# Shaping an antibody against a lipoyl-binding domain

The starting design is an antibody Fv that sits across strands and loops of a lipoyl-binding domain-containing protein from Candidatus Acetothermia bacterium.

Target: MSEENDKYLHLPDLGEVDEVTIVEWLKGEGESFAVGDDLVEVETEKTTFIVDAPAAGRIERILRRAGEKACTGDRLAELTSQL

Starting design: VH: EVQLQESGPSLVKPSQTLSLTCSVTGDSVTRLEVSWIRKFPGNKLEYMGYILVSGSIYYHPSLKSRISITRDTSKNQYYLQLNSVTTEDTATYYCASQRKAVWGAGTTVTVSS VL: DIVLTQSPATLSVTPGDSVSLSCRASQSVSIILHWYQQKSHESPRLLIKYATRSVSGIPSRFSGSGSGTDFTLSINSVETEDFGMYFCQQQKDVPLTFGGGTKLEIK

A model of the two together, with the target as the first chain:
Amino acid sequence: MSEENDKYLHLPDLGEVDEVTIVEWLKGEGESFAVGDDLVEVETEKTTFIVDAPAAGRIERILRRAGEKACTGDRLAELTSQL
Amino acid sequence: EVQLQESGPSLVKPSQTLSLTCSVTGDSVTRLEVSWIRKFPGNKLEYMGYILVSGSIYYHPSLKSRISITRDTSKNQYYLQLNSVTTEDTATYYCASQRKAVWGAGTTVTVSS
Amino acid sequence: DIVLTQSPATLSVTPGDSVSLSCRASQSVSIILHWYQQKSHESPRLLIKYATRSVSGIPSRFSGSGSGTDFTLSINSVETEDFGMYFCQQQKDVPLTFGGGTKLEIK
Repeated sequence: MSEENDKYLHLPDLGEVDEVTIVEWLKGEGESFAVGDDLVEVETEKTTFIVDAPAAGRIERILRRAGEKACTGDRLAELTSQL
Repeated sequence: EVQLQESGPSLVKPSQTLSLTCSVTGDSVTRLEVSWIRKFPGNKLEYMGYILVSGSIYYHPSLKSRISITRDTSKNQYYLQLNSVTTEDTATYYCASQRKAVWGAGTTVTVSS
Repeated sequence: DIVLTQSPATLSVTPGDSVSLSCRASQSVSIILHWYQQKSHESPRLLIKYATRSVSGIPSRFSGSGSGTDFTLSINSVETEDFGMYFCQQQKDVPLTFGGGTKLEIK
């Protein structure tokens, strides 16, 4: 059912935003997190937004690093789910 | 731990320029978004403007003609300049970072003859 | 400008009461709505971010709900240190705006 969401962190729909820039990862590769933990800060052309964890897990690999751009729905990181 | 602290005059005469400094410790100004916010008598809060990590700057439209926000990476400071002040600019002025959820202690500025 | 209307303007309660504070936006702010507390002679303190997300160091009696235009801050079992001003603030679009505040005071 949520296999894609269990495997990847996605940039959520921020409304009338085409593109963001990754500012900083607040969790690193190999780091565990609980549901709702802050994972990455992104910057729109107007403001900033923090993407939080949709479920407990661990960052397996960062796919979009600080300074890189992303669009709505893009995969930002690979995740390993908590059991 | 990130800390912000405002400094500047407590009294400014009408028509003068208000200049405030926000000093940052515990992180670099190149990694923080910083906002200038003021609280008027009567408990009204106003976002005056902010500078994003990218360096992009936003000013409130009502202040755009007389406000300037800058930063100095060598001094790790942000600055607010508000030209042509009136008594209606009397407020407590804060610098803040929303990402770090920190606010300075605030500095009260009175604009009076 | 996105106008945030907070109600009530003043809420008088006895410690131990549970309360709800309302913030209504003039247009959708999605979940990009934050709640602040400001006590006398203090700087604002972030209580809830992105409508519902908890903030480290904030007591669990504070919770947030809502999305779009209607938002609520709930305080379960108000404590004496909770009295003060409460503001909502939107970060969806410029200019960033605050609500007019709700004063929580002892009955």

All structures and binding effects here come from computation, not experiment. Numbering runs sequentially along each chain; antibody residues are marked heavy or light, and the rest are the target's.

Heavy CDR-H2 meets Val23 and the stretch from Glu43 to Thr47, while heavy Arg31 and heavy Arg99 pair with glutamates. Light CDR-L2 lies along Phe49, Ile50 and Asp52, and light CDR-L3 reaches Lys46. Each mutant is built on and compared with the template, the best design so far.

## Heavy p.Tyr50Leu, heavy p.Leu52Ala, light p.Tyr50Arg

Heavy Tyr50 hydrogen-bonds to the Lys46 backbone, heavy Leu52 rests against Glu43, Lys46 and Thr47, and light Tyr50 covers Phe49 and Ile50. What happens when all three change?

Result: The mutant is a far poorer predicted binder, with no reliable placement on the target. Lost packing is a plausible cause, though no single substitution can be blamed.

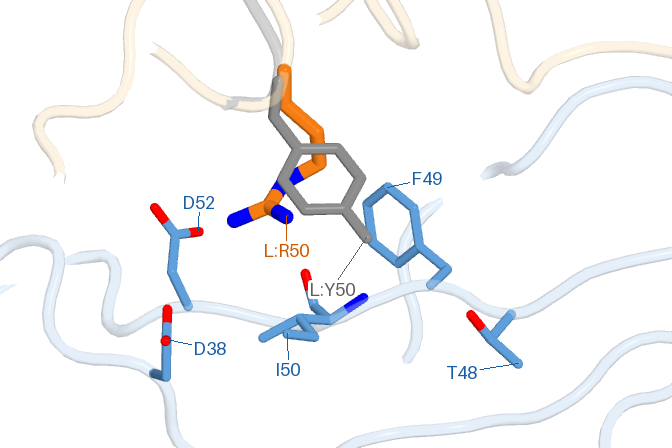
Light p.Tyr50Arg overlaid on the earlier pose near target Phe49 and Ile50, with the old side chain gray, the new orange and target residues blue. Dashes in these pictures mark polar contacts in a single prediction; a bond that most other predictions lack is treated as absent in the text.

## Heavy p.Arg99Met, light p.Ile32Leu, light p.Tyr50Asn

Heavy Arg99 forms salt bridges with Glu24 and Glu41, while light Ile32 and light Tyr50 touch Phe49. How do methionine, leucine and asparagine compare?

Result: They are predicted to diminish binding. All still pack against the target, but those salt bridges vanish, as do hydrogen bonds to Ile50 and Thr48. Packing alone apparently cannot compensate.

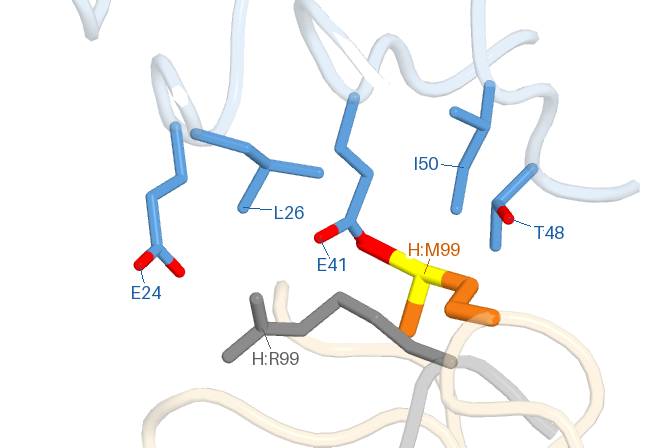
Heavy p.Arg99Met beside target Glu24, Glu41, Thr48 and Ile50.

## Heavy p.Val53Pro, p.Ser56Lys and p.Tyr58Phe

Heavy Val53 touches Val23 and bonds through its backbone to Glu43; heavy Ser56 and heavy Tyr58 make no lasting contact. What does reworking this loop do?

Result: It is predicted to boost binding, and the mutant becomes the template. Heavy Pro53 nestles against Val23 and Thr48, heavy Phe58 meets Lys46, and heavy Lys56 grazes Glu43 and Glu45. Added packing and complementary charge may both contribute.

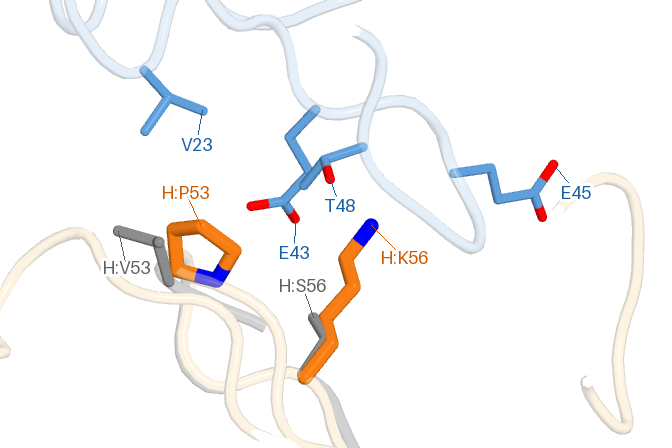
Heavy p.Val53Pro and p.Ser56Lys with target Val23, Glu43, Glu45 and Thr48.

## Heavy p.Ser54Gly, p.Lys56Arg and p.Phe58Met

Heavy Ser54 hydrogen-bonds to Glu43, heavy Lys56 skims Glu43 and Glu45, and heavy Phe58 leans on Lys46. What follows from replacing them?

Result: By the model, this mutant is less likely to bind. Heavy Arg56 engages Glu45, but heavy Gly54 keeps only its backbone bond and heavy Met58 scarcely reaches Lys46. The losses seem to outweigh the gain.

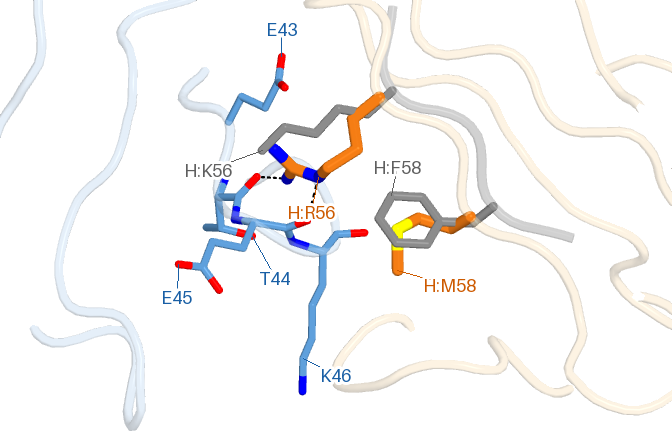
Heavy p.Lys56Arg and p.Phe58Met near target Glu45 and Lys46.

## Heavy p.Glu33Leu

Heavy Glu33 only brushes Thr48. How does leucine fare there?

Result: This is a better predicted binder and the new template. Heavy Leu33 packs against Thr47 and Thr48, and heavy Arg99 gains contact with Leu26. Leucine probably suits the threonines' methyl groups, and shedding negative charge may help against this acidic target.

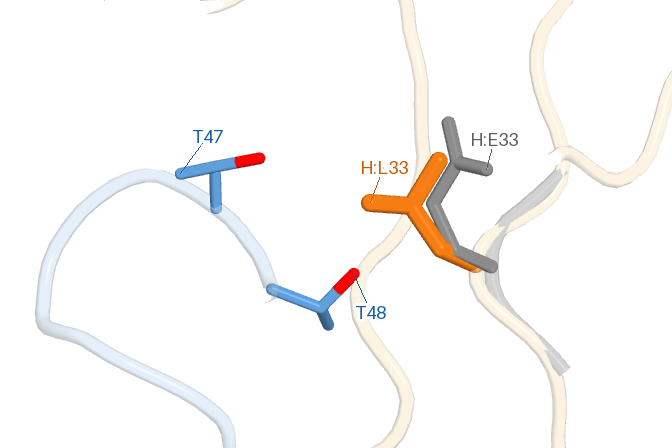
Heavy p.Glu33Leu beside target Thr47 and Thr48.

## Heavy p.Leu33Phe, heavy p.Ser54Pro, light p.Tyr50Asn

Heavy Leu33 touches those threonines, heavy Ser54 bonds to Glu43, and light Tyr50 lies over Phe49 and Ile50. What if the heavy positions gain rings and the light one loses its own?

Result: The substitutions are predicted to diminish binding greatly. The antibody shifts, bringing light CDR-L1 against Asp13 and Leu14. Heavy Phe33 loses Thr47, and light Asn50 stops packing against Ile50. Heavy Pro54, lacking both hydroxyl and backbone NH, cannot hydrogen-bond to Glu43, which probably adds to the cost.

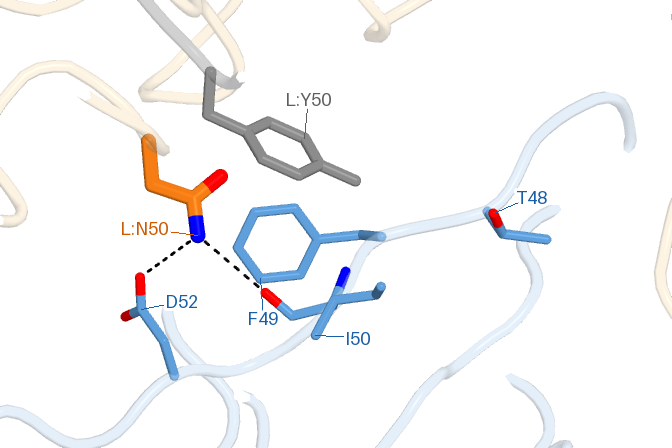
Light p.Tyr50Asn near target Phe49 and Ile50.

## Light p.Lys92Leu

Light Lys92 has no stable partner on the target. Does its identity matter?

Result: The mutant is a poorer predicted binder. Leucine finds no partner either, so contacts do not explain the outcome.

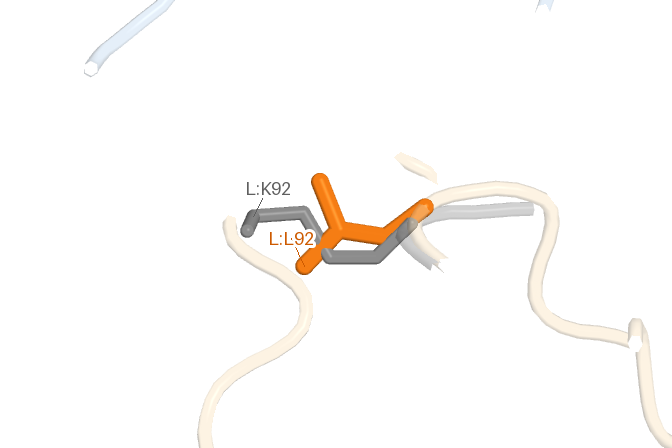
Light p.Lys92Leu, with no target residue near enough to show.

## Heavy p.Tyr50Leu, heavy p.Phe58Arg, light p.Arg53Lys

Heavy Tyr50 and heavy Phe58 hold Lys46, while light Arg53 pairs with Asp52 and bonds to the Ile50 backbone. Which way do these substitutions tip the balance?

Result: They are predicted to diminish binding. Heavy Arg58 forms a salt bridge with Glu45, and light Lys53 pairs with Asp38 and Asp52. However, the old residues' bonds to the Lys46 and Ile50 backbones disappear, suggesting that extra charge pairs cannot replace them.

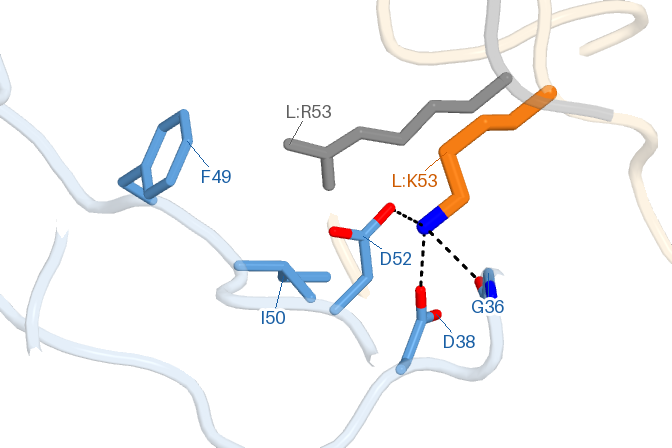
Light p.Arg53Lys among target Gly36, Asp38, Ile50 and Asp52.

## Light p.Tyr50Asp

Light Tyr50 covers Phe49 and Ile50 and bonds to the latter's backbone. What does changing it alone reveal?

Result: The mutant is less likely to bind, by the model. Aspartate makes no lasting contact, and light Arg53 loses its bond to Ile50. A short, acidic side chain seems ill suited to this hydrophobic patch.

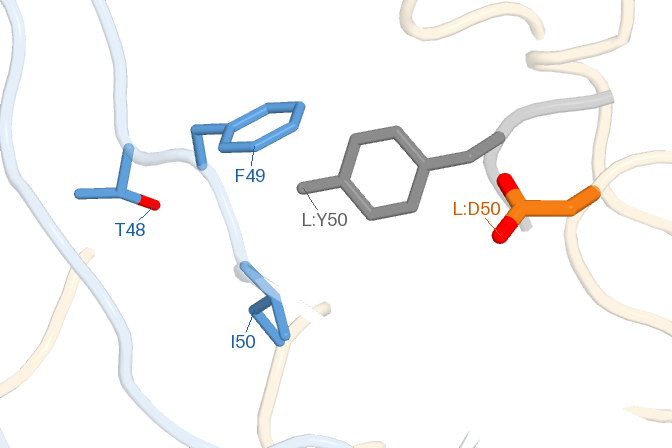
Light p.Tyr50Asp beside target Thr48, Phe49 and Ile50.

## Heavy p.Phe58Tyr

Heavy Phe58 rests on Lys46. What does restoring the original tyrosine do?

Result: Predicted binding is about the same, and the template keeps phenylalanine. Tyrosine still meets Lys46 and adds a bond to the Glu45 backbone. Either ring seems to serve, so the earlier gain probably owes more to heavy Pro53, heavy Lys56 or both.

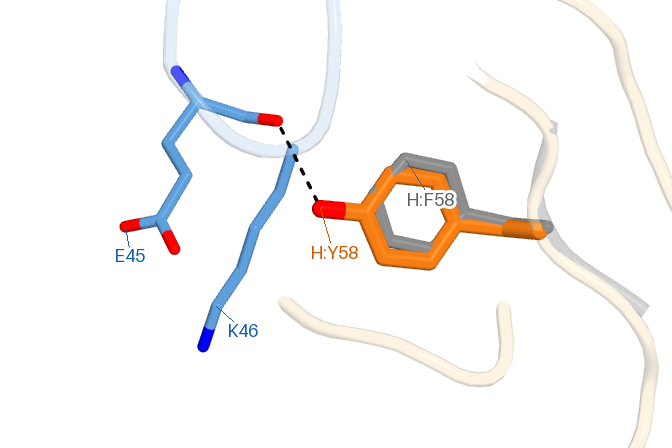
Heavy p.Phe58Tyr with target Glu45 and Lys46.

## Light p.Asp93Gly

Light Asp93 forms a salt bridge with Lys46. How much is that worth?

Result: By the model, the mutant is about as likely to bind, and the template stays. The bridge is gone; perhaps its attraction only just repays the cost of displacing water.

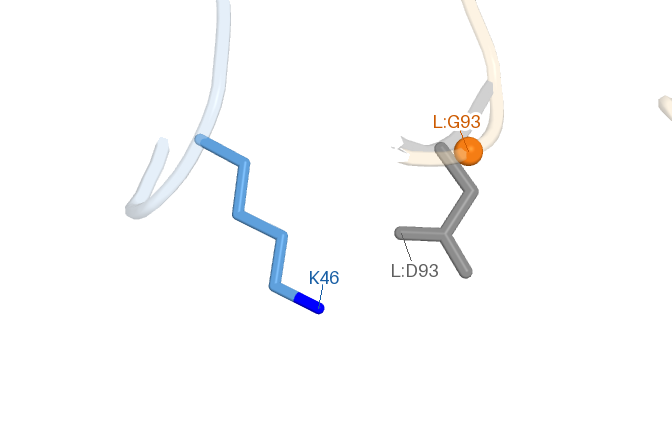
Light p.Asp93Gly near target Lys46.

## Heavy p.Leu52Tyr

Heavy Leu52 sits among Glu43, Lys46 and Thr47. What does a larger, aromatic side chain do here?

Result: It makes a much poorer predicted binder, for which no dependable pose emerges. The bend in the target probably leaves too little room for tyrosine.

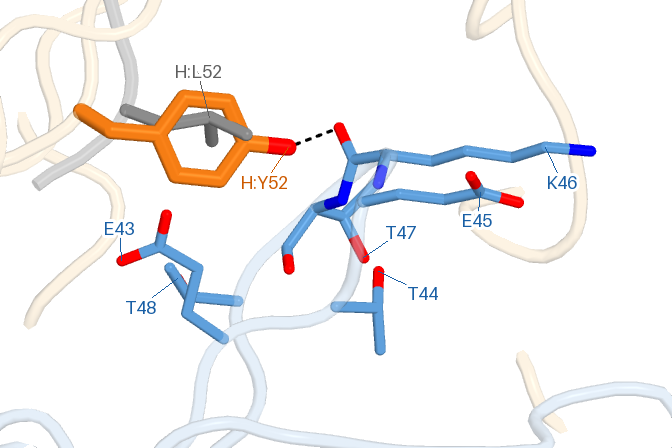
Heavy p.Leu52Tyr with target Glu43 through Thr48.

## Light p.Gln91Asp

In the template, light Gln91 hydrogen-bonds to Thr47. How does a shorter, acidic residue compare?

Result: The substitution is predicted to boost binding and joins the template. Light Asp91 hardly reaches Thr47 and Thr48, but heavy Arg99 trades its Glu24 and Glu41 salt bridges for hydrogen bonds to those threonines. The aspartate may act indirectly, by repositioning the arginine.

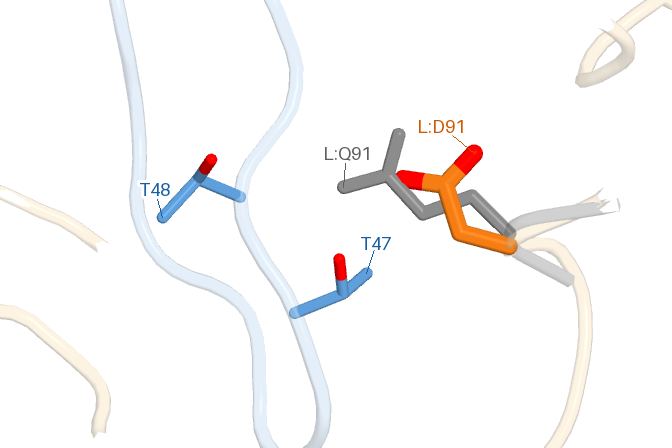
Light p.Gln91Asp near target Thr47 and Thr48.

## Light p.Lys49Asn, p.Tyr50Asn and p.Val94Ala

Light Lys49 pairs with Asp38, light Tyr50 covers Phe49 and Ile50, and light Val94 touches Lys46. What happens when all three shrink?

Result: The model finds this mutant less likely to bind. None of the new residues holds a contact, which probably explains the decline, although light Arg53 picks up Asp38.

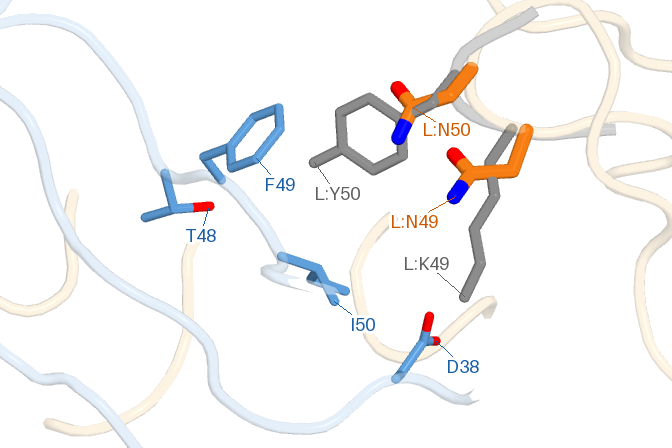
Light p.Tyr50Asn and p.Lys49Asn near target Asp38, Phe49 and Ile50.

## Heavy p.Arg31Asp, heavy p.Leu52Glu, light p.Lys49Arg

Heavy Arg31 lies against Glu24, heavy Leu52 meets Glu43, Lys46 and Thr47, and light Lys49 pairs with Asp38. What do two acids and an arginine bring?

Result: They are predicted to diminish binding sharply, leaving the pose uncertain. Repulsion from Glu24 and Glu43 is a likely contributor, as is losing the leucine's packing.

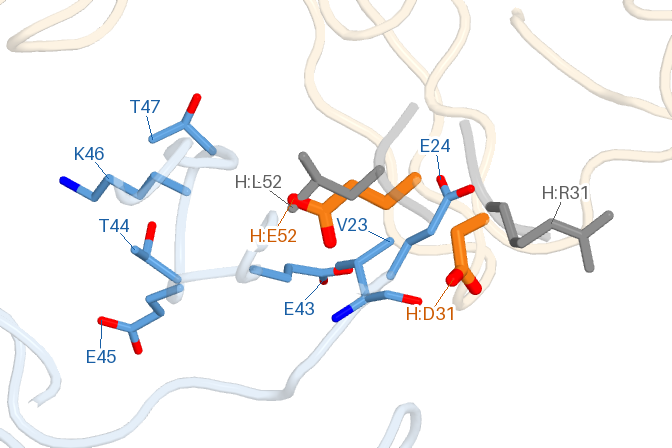
Heavy p.Leu52Glu and p.Arg31Asp overlaid on the earlier pose, near target Glu24, Glu43 and Lys46.

## Heavy p.Leu52His, heavy p.Phe58Tyr, light p.Lys49Arg

Heavy Leu52 and heavy Phe58 both touch Lys46, and light Lys49 reaches Asp38. How does histidine fare alongside two conservative substitutions?

Result: This mutant is far less likely to bind, by the model. The antibody moves: heavy His52 turns to Val23 and Glu41, heavy Tyr58 loses contact, and light Arg49 keeps Asp38. Histidine is the main suspect, since every mutant replacing this leucine fares badly.

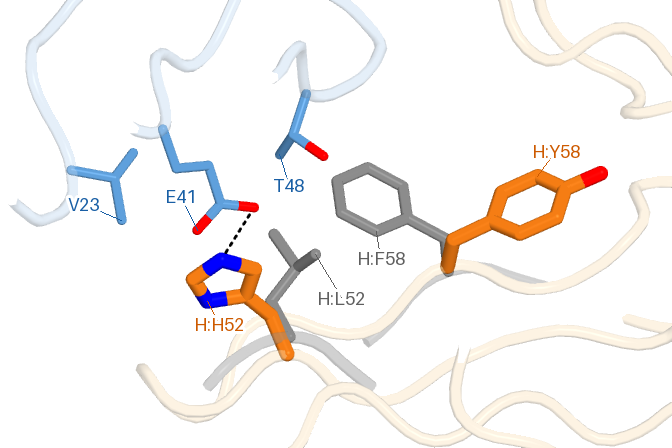
Heavy p.Leu52His and p.Phe58Tyr, with the old antibody overlaid on the new pose, near target Val23, Glu41 and Thr48.

## Heavy p.Pro53Asn

Heavy Pro53 fits against Val23 and Thr48. What does a polar side chain offer?

Result: The mutant is a poorer predicted binder. Asparagine hydrogen-bonds to Glu43 but gives up the packing, and heavy Ser54, heavy Lys56 and heavy Arg99 all lose hydrogen bonding. Proline may both fill the space and steady the loop.

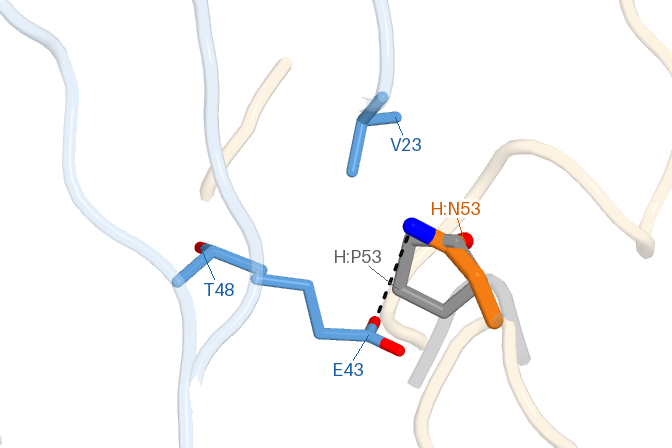
Heavy p.Pro53Asn with target Val23, Glu43 and Thr48.

## What does this target want?

The best design carries heavy p.Glu33Leu, p.Val53Pro, p.Ser56Lys and p.Tyr58Phe, with light p.Gln91Asp. It is a far better predicted binder than the starting design, and its interface is modelled with confidence.

Final design: VH: EVQLQESGPSLVKPSQTLSLTCSVTGDSVTRLLVSWIRKFPGNKLEYMGYILPSGKIFYHPSLKSRISITRDTSKNQYYLQLNSVTTEDTATYYCASQRKAVWGAGTTVTVSS VL: DIVLTQSPATLSVTPGDSVSLSCRASQSVSIILHWYQQKSHESPRLLIKYATRSVSGIPSRFSGSGSGTDFTLSINSVETEDFGMYFCQQDKDVPLTFGGGTKLEIK

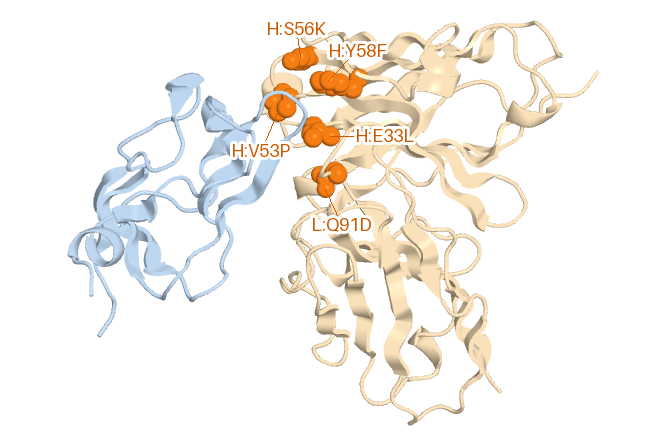
The final complex, with the target pale blue, the antibody pale orange and side chains that differ from the start as orange spheres.

The predictions favor compact, nonpolar side chains around Val23 and the Glu43 to Thr48 stretch: leucine at heavy 33 and especially heavy 52, and proline at heavy 53. Nearby, they favor either phenylalanine or tyrosine at heavy 58 against Lys46. Hydrogen bonds from heavy Tyr50, heavy Ser54 and heavy Lys56 to Lys46, Glu43 and Glu45 respectively also appear useful, though those positions change only in combination.

On the light side, they favor tyrosine at light 50 over Phe49 and Ile50, probably supported by light Lys49 and light Arg53 facing Asp38 and Asp52. They also prefer light Asp91, with heavy Arg99 bonding to Thr47 and Thr48, and retain light Lys92 for reasons unexplained. The salt bridge from light Asp93 seems dispensable.

The predictions argue against replacing heavy Leu52, stripping the ring from light Tyr50, pointing acids at the target's glutamates, and trading snug packing or bonds to the target's backbone for extra polar contacts.